# A minibinder for a clostridial citrate lyase acyl carrier protein

The binder covers a mostly helical face of the citrate lyase acyl carrier protein from Clostridia, along with nearby loops and a little strand. This surface mixes acidic and basic side chains with exposed nonpolar ones.

Target sequence: MISSKAGTEEKNDCIIEMEPLNKGEGIKIEIESPIRKQFGRHIRNTVMEVLKERGIEDVKVRVIDKKALEFTIRARMETAIERSGGEKSETSANTFVCAGK

Starting binder, 90 residues: SKKEFELRLEKLKAMIEAMEKQIEAQLKKLEEKNGDSPENKVLKFDAKKAIKSLKKAAKKIKSSEALNDQAKTAKKVTRHILRAIEDRLQ

Folding the sequences together gives this model.
Amino acid sequence: MISSKAGTEEKNDCIIEMEPLNKGEGIKIEIESPIRKQFGRHIRNTVMEVLKERGIEDVKVRVIDKKALEFTIRARMETAIERSGGEKSETSANTFVCAGK
Amino acid sequence: SKKEFELRLEKLKAMIEAMEKQIEAQLKKLEEKNGDSPENKVLKFDAKKAIKSLKKAAKKIKSSEALNDQAKTAKKVTRHILRAIEDRLQ
């Protein structure tokens, strides 16, 4: 797994930066958002859900949010994971449609 | 080549328009089945805003790398929107 980045600073978009951590360090999430007080937990939960769905452990994720919608956060997370060499398939993201999100 | 880039960009814009129409059709089915509940109104608003953002981003594409990135993003965003609608239609 290598460091990766996805997204833009445009309105209603976000930048996802991923950096691998040493085994056992767990998941660390940093959020910069103009709506952090209102939606920071939701952004964090969305990022955590994507990481868990893909089986990613031991990563630092930085979210630079410009009021991105949940759909957009998920898309940028998936692209960042793909660019990092974590879980290896864009099409496999579709096969994760099983209930239990 | 530059001609290939511009053809691919036009195909991306057309794909986003087609995805928009597909989403609109599914949102209409949801409204007909479940009415316009507060949760469905939020989903509808968010889906339309997401498509607007995809269209805006496509206008700024200047490179093949950005085009590839935006094509991936449009497909992923659309997939998540359609799944959210389908979950509520069940």

The binder's second and third helices face the target. Each step mutates the incumbent, the best design so far, and is judged against it. All structures and outcomes here are model predictions, not experimental results.

## 1. Thr73→Ser

Thr73, on the binder's third helix, lies against target Arg76 and hydrogen-bonds to it. Is Thr73→Ser favourable or unfavourable for binding?

Unfavourable, in the prediction, and the variant cannot be placed reliably on the target. Serine keeps the hydroxyl but lacks the methyl group, which suggests that nonpolar bulk matters here.

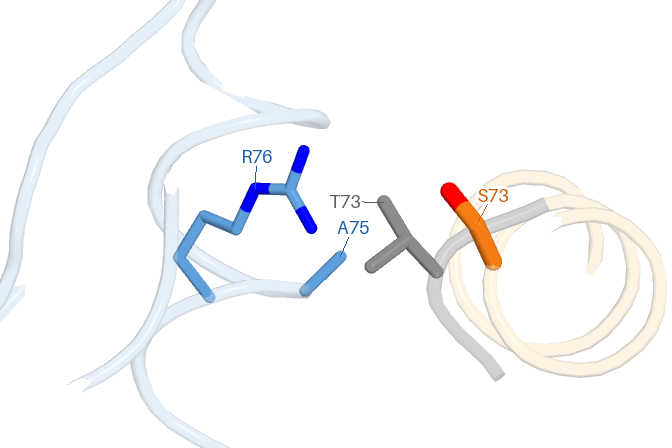
Thr73→Ser beside target Ala75 and Arg76, with the old side chain in gray, the new one in orange and target residues in blue. Each close-up shows one of several predicted models, with close polar atoms joined by dashes; a bond that most other predictions lack is treated as absent in the text.

## 2. Arg79→Thr

Binder Arg79, also on the third helix, only grazes target Glu78. Would Arg79→Thr count as affinity-maturing?

No, it erodes predicted affinity and leaves the binding arrangement uncertain. Removing a positive charge near the glutamate may matter, as may threonine's poorer fit in a helix.

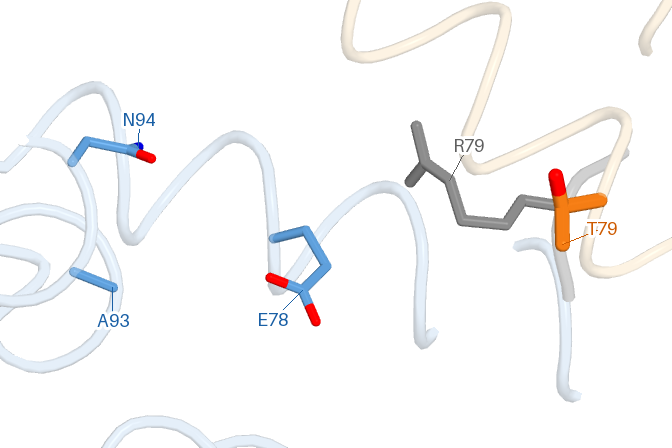
Arg79→Thr with target Glu78, Ala93 and Asn94.

## 3. Val77→Trp

Val77, on the binder's third helix, rests against target Phe71. What is the binding outcome of Val77→Trp?

Predicted binding is impaired, and no dependable complex emerges. Tryptophan is hydrophobic too, but its double ring is probably too large for the space valine fills.

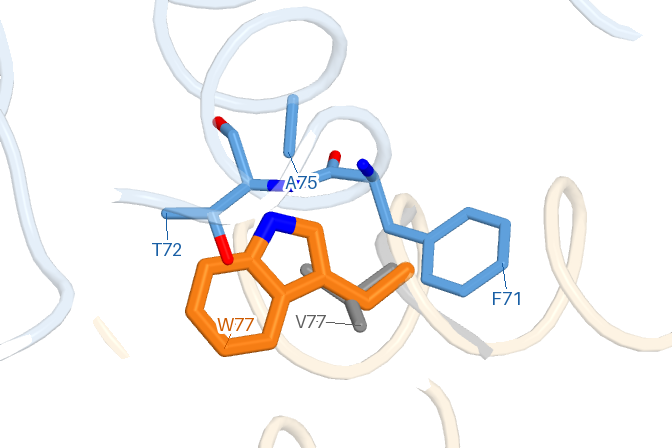
Val77→Trp, overlaid on the incumbent's pose, with target Phe71, Thr72 and Ala75.

## 4. Lys60→Asn

Lys60, on the binder's second helix, forms a salt bridge with target Glu10. Does the Lys60→Asn variant outperform the incumbent?

No, it is predicted to underperform, with its position on the target unresolved. Asparagine gives up lysine's charge, reach and stronger helical preference, so the salt bridge need not be the explanation.

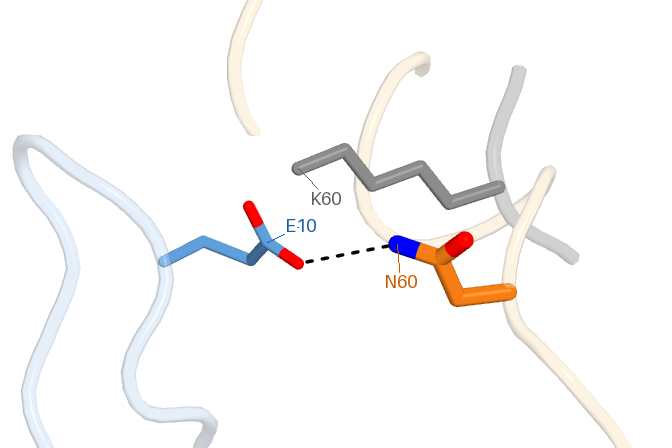
Lys60→Asn with target Glu10.

## 5. Ser53→Pro and Arg83→Ser

On the binder's second helix, Ser53 brushes target Lys11 and Asn12; on the third, Arg83 has no lasting contact. Do Ser53→Pro and Arg83→Ser together favour or disfavour binding?

They disfavour it in the model, which finds no convincing placement. Proline is a natural suspect because it disrupts helical backbone hydrogen bonding, but neither mutation is tested alone.

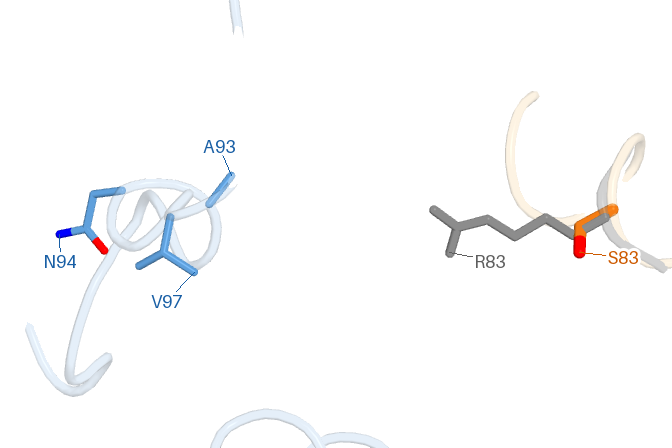
Arg83→Ser with target Ala93, Asn94 and Val97.

## 6. His80→Asn

His80, on the binder's third helix, leans on target Arg74 and hydrogen-bonds to Glu78. Does His80→Asn make a weaker binder?

Yes, weaker as modelled, and without a trustworthy pose. Asparagine can donate hydrogen bonds, but it probably lacks the reach and flat ring surface to serve both partners.

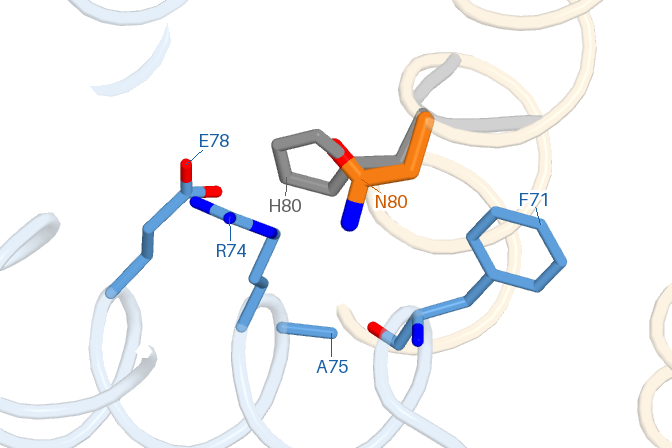
His80→Asn, overlaid on the incumbent's pose, with target Phe71, Arg74, Ala75 and Glu78.

## 7. Lys56→Arg

Lys56, on the binder's second helix, has no persistent partner on the target. Is Lys56→Arg favourable or unfavourable?

Favourable for predicted binding, and the variant becomes the incumbent. Arg56 hydrogen-bonds to target Asn12 and to the backbone of Lys11. The charge is unchanged, so the gain likely comes from the guanidinium group, which reaches farther and spreads its donors more widely than lysine's amine.

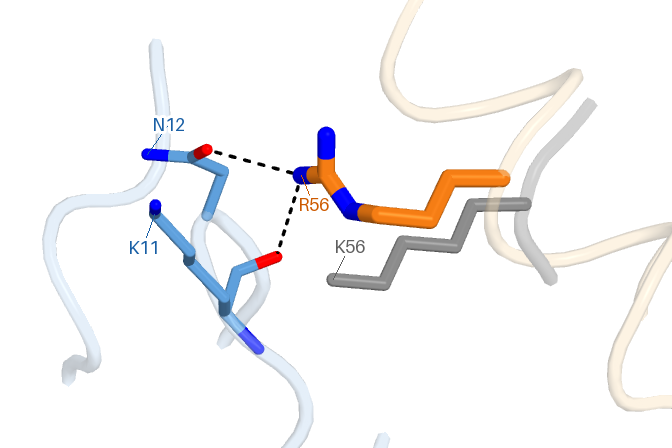
Lys56→Arg with target Lys11 and Asn12.

## 8. Met15→Ala

Met15 sits on the binder's first helix and makes no regular contact with the target. Would Met15→Ala mature affinity?

No, computed affinity falls, and the pose becomes uncertain. Interface contacts do not explain this. Methionine may help hold the binder's own helices together.

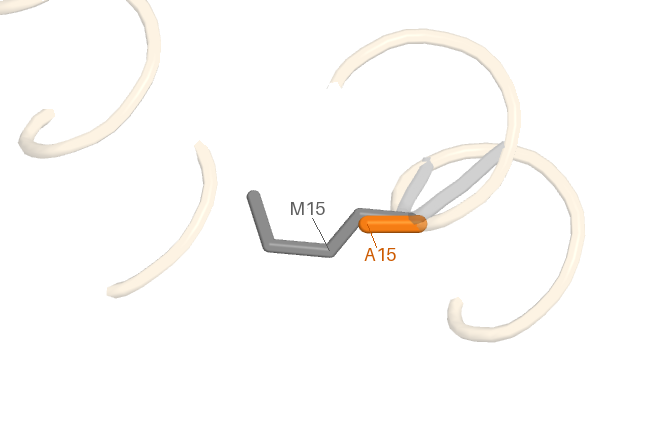
Met15→Ala, overlaid on the incumbent's pose, with no target residue near enough to draw.

## 9. Thr73→Leu

Binder Thr73 still touches target Arg76 and shares a hydrogen bond with it. How does binding fare with Thr73→Leu?

Predicted binding improves, and Leu73 joins Arg56 in the incumbent. Leucine stays against Arg76 but gives up the hydrogen bond. Arginine has a nonpolar stem, and covering it may be worth more than that bond; leucine also suits helices well. Both ideas fit the result with serine.

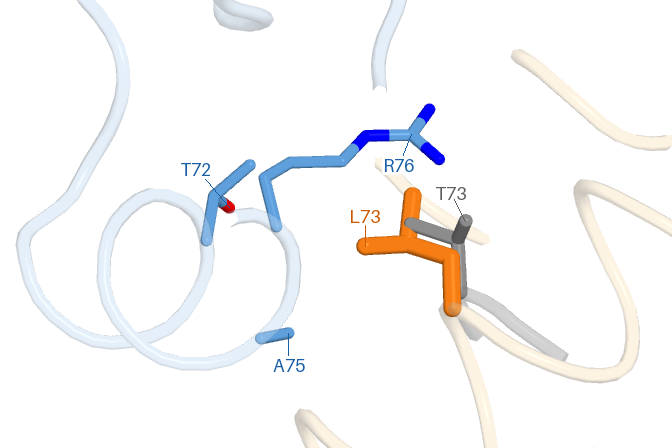
Thr73→Leu with target Thr72, Ala75 and Arg76.

## 10. Leu43→Ile and Lys72→Glu

Leu43, on the binder's second helix, now only skims target Phe71. Lys72, on the third, lies against target Thr79, near the positive charge of target Arg83. Does a variant with Leu43→Ile and Lys72→Glu outperform the incumbent?

Yes, it is predicted to, and both mutations are carried forward. Ile43 has no consistent target contact. Glu72 keeps touching Thr79 and forms a salt bridge with Arg83, although it sits near the negative Glu82. Turning repulsion into attraction is a plausible reason, but the two mutations cannot be credited separately.

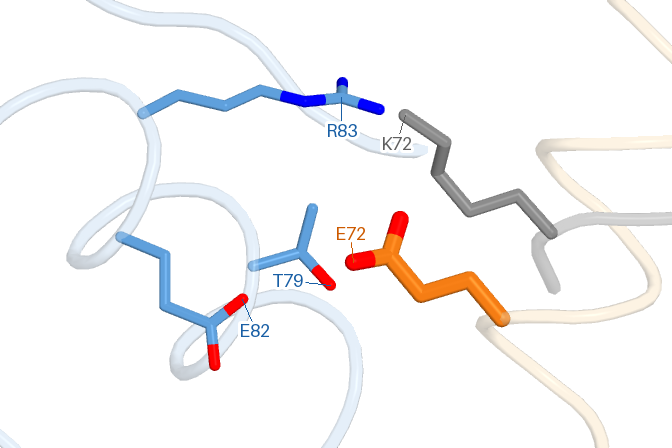
Lys72→Glu with target Thr79, Glu82 and Arg83.

## 11. Leu73→Asp

Binder Leu73 nestles against target Arg76. Does Leu73→Asp favour or disfavour binding?

It strongly disfavours predicted binding, and no credible pose remains. An acid beside arginine looks attractive on paper, but aspartate is short, costly to shield from water and poor in helices. The position seems to need nonpolar surface more than opposite charge.

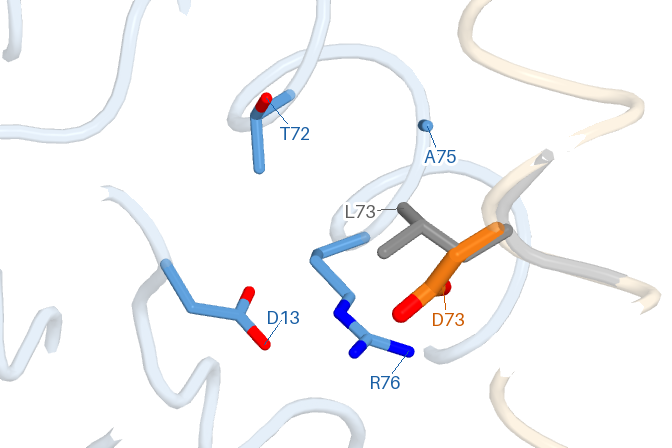
Leu73→Asp, overlaid on the incumbent's pose, with target Asp13, Thr72, Ala75 and Arg76.

## 12. Lys76→His and Ile81→Trp

On the binder's third helix, Lys76 runs along target Ala75 and Glu78 and forms a salt bridge with Glu82, while Ile81 touches Phe71. Do Lys76→His and Ile81→Trp weaken the binder?

Yes, it is predicted to be far weaker, with no reliable placement. Histidine, shorter and mostly uncharged, is unlikely to keep the salt bridge, and tryptophan may crowd Phe71. Either or both could be responsible.

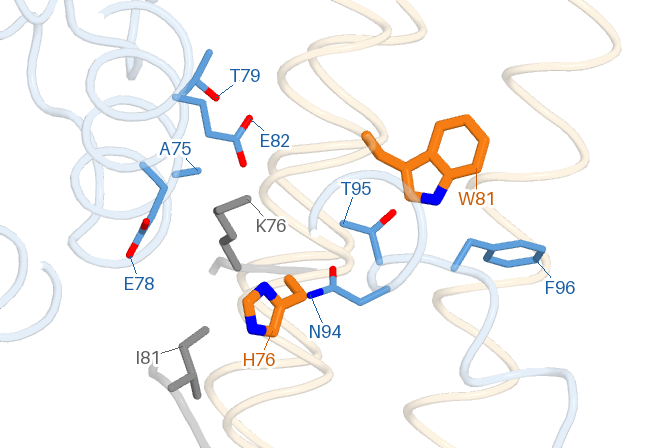
Lys76→His and Ile81→Trp, with target residues including Ala75, Glu78, Thr79, Glu82 and Phe96.

## 13. Lys60→Phe and Val77→Lys

Binder Lys60 pairs with target Glu10, and binder Val77 sits against Phe71. Are Lys60→Phe and Val77→Lys together favourable or unfavourable?

Highly unfavourable in the prediction, which cannot settle on a complex. The pair removes a charge beside Glu10 and puts one into a hydrophobic contact. Their shares are unknown, though the result is consistent with position 77 needing a compact nonpolar residue.

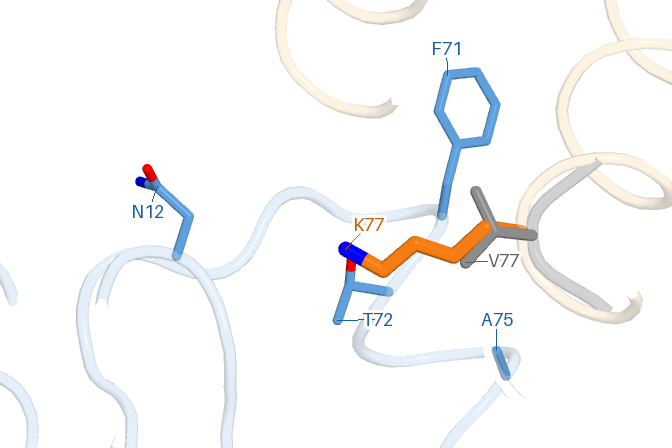
Val77→Lys, overlaid on the incumbent's pose, with target Asn12, Phe71, Thr72 and Ala75.

## 14. Ser53→Asn

Binder Ser53 makes only glancing contact with target Asn12. Would Ser53→Asn be an affinity-maturing mutation?

Yes, predicted affinity rises, and this variant takes over as incumbent. Asn53 settles against Asn12, probably because its longer side chain closes a gap. Meanwhile binder Lys60 loses its salt bridge to Glu10, so that bridge appears dispensable in this design.

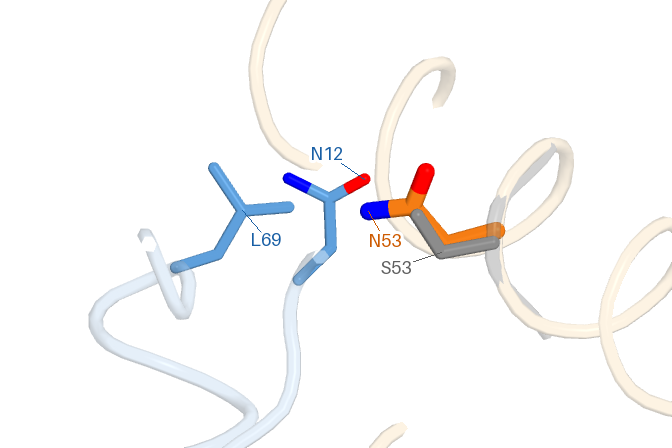
Ser53→Asn with target Asn12 and Leu69.

## 15. Asn53→Gly and Arg79→Ser

Binder Asn53 touches target Asn12, and binder Arg79 now forms a salt bridge with Glu78. What happens to binding with Asn53→Gly and Arg79→Ser?

It is impaired in the model. Neither new residue keeps a regular hold on the target, and glycine may also loosen the second helix. The effects cannot be separated, although step 2 also argues for keeping Arg79.

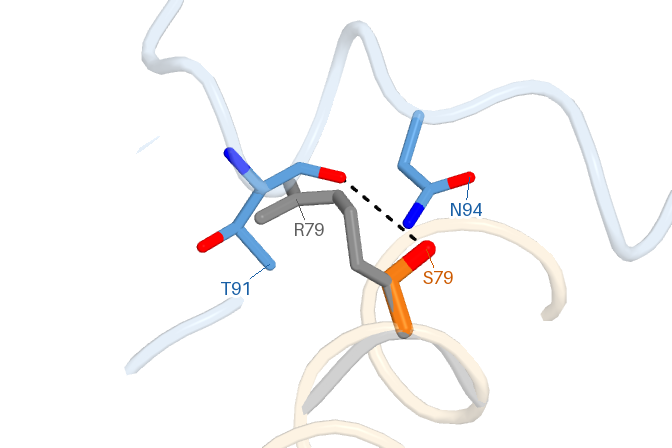
Arg79→Ser, with the incumbent overlaid on the new pose, beside target Thr91 and Asn94.

## 16. Leu73→Thr

Binder Leu73 lies against target Arg76. Does Leu73→Thr, which restores the starting residue, outperform the incumbent?

No, it is predicted to underperform by a wide margin. Thr73 touches Arg76 and regains its hydrogen bond. Binder Gln70 also hydrogen-bonds to Arg76, while binder Lys60 and Asp69 gain salt bridges to target Glu10 and Arg83, respectively. Binder Glu72 loses contact with Thr79. The added polar links apparently cannot replace leucine's nonpolar fit or helical preference.

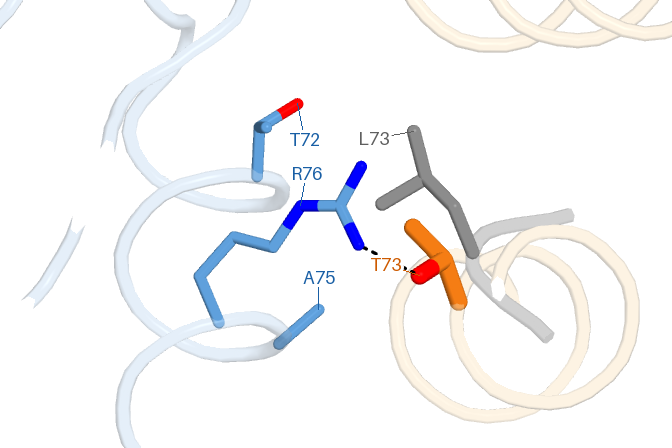
Leu73→Thr with target Thr72, Ala75 and Arg76.

## 17. Ile81→Val

Binder Ile81 rests on target Phe71. Does Ile81→Val favour or disfavour binding?

Neither; predicted binding is about the same, and the incumbent keeps Ile81. Valine still reaches Phe71, although binder Asp46 loses its contact with that ring. A slightly smaller branched hydrophobe seems sufficient here.

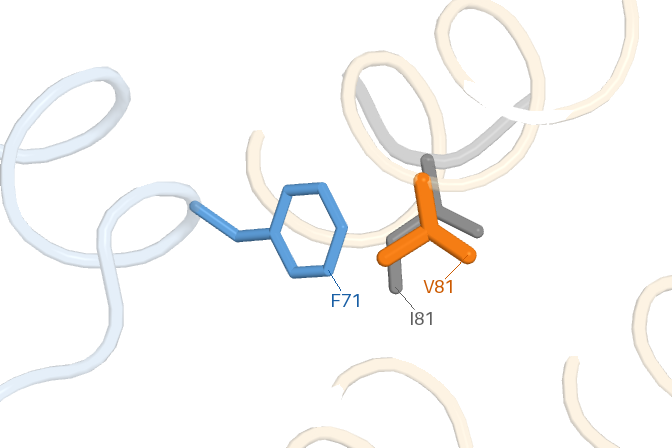
Ile81→Val with target Phe71.

## The resulting design

The best design overall comes from step 14 and carries Leu43→Ile, Ser53→Asn, Lys56→Arg, Lys72→Glu and Thr73→Leu. It is predicted to bind far better than the starting binder, and its interface is modelled with confidence.

Final sequence: SKKEFELRLEKLKAMIEAMEKQIEAQLKKLEEKNGDSPENKVIKFDAKKAIKNLKRAAKKIKSSEALNDQAELAKKVTRHILRAIEDRLQ

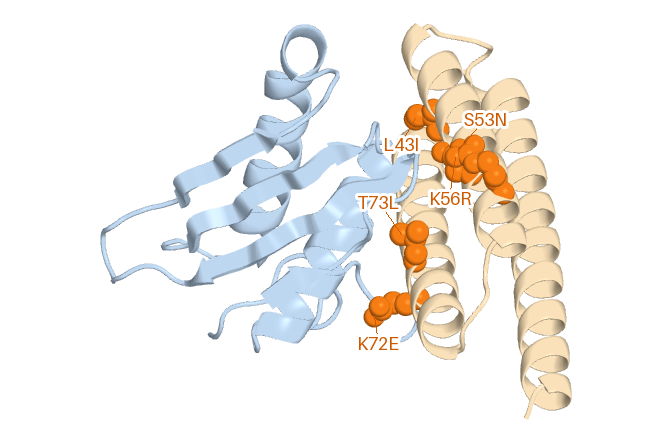
The final complex, with the target in pale blue, the binder in pale orange and side chains that differ from the start as orange spheres.

## What does this target want from a binder?

The predictions favour a third helix that combines well-sized nonpolar side chains with matched charges. Target Phe71 is met by binder Val77, Ile81 and Ala84, along with Asp46 from the second helix. Compact hydrophobes appear to suit positions 77 and 81, with valine doing about as well as isoleucine at 81. Against target Arg76, binder position 73 prefers leucine to serine, threonine or aspartate.

Around this centre, the favoured design pairs binder Asp69 with target Arg76, Glu72 with Arg83, Lys76 with Glu82, and Arg79 with Glu78. Binder His80 adds a ring against Arg74 and Ala75 and a hydrogen bond to Glu78. On the second helix, the predictions favour Asn53 and Arg56 for engaging target Asn12, while Lys49 lies against Leu69.

They argue against tryptophan at binder position 77, small polar residues at 73, and shortening Arg79 or His80. Met15 and Lys60 are also worth keeping, though neither holds the target in the final model. Proline or glycine at 53, histidine at 76, lysine at 77 and tryptophan at 81 deserve caution, but each is seen only alongside another mutation. Extra hydrogen bonds and salt bridges do not by themselves promise better predicted binding.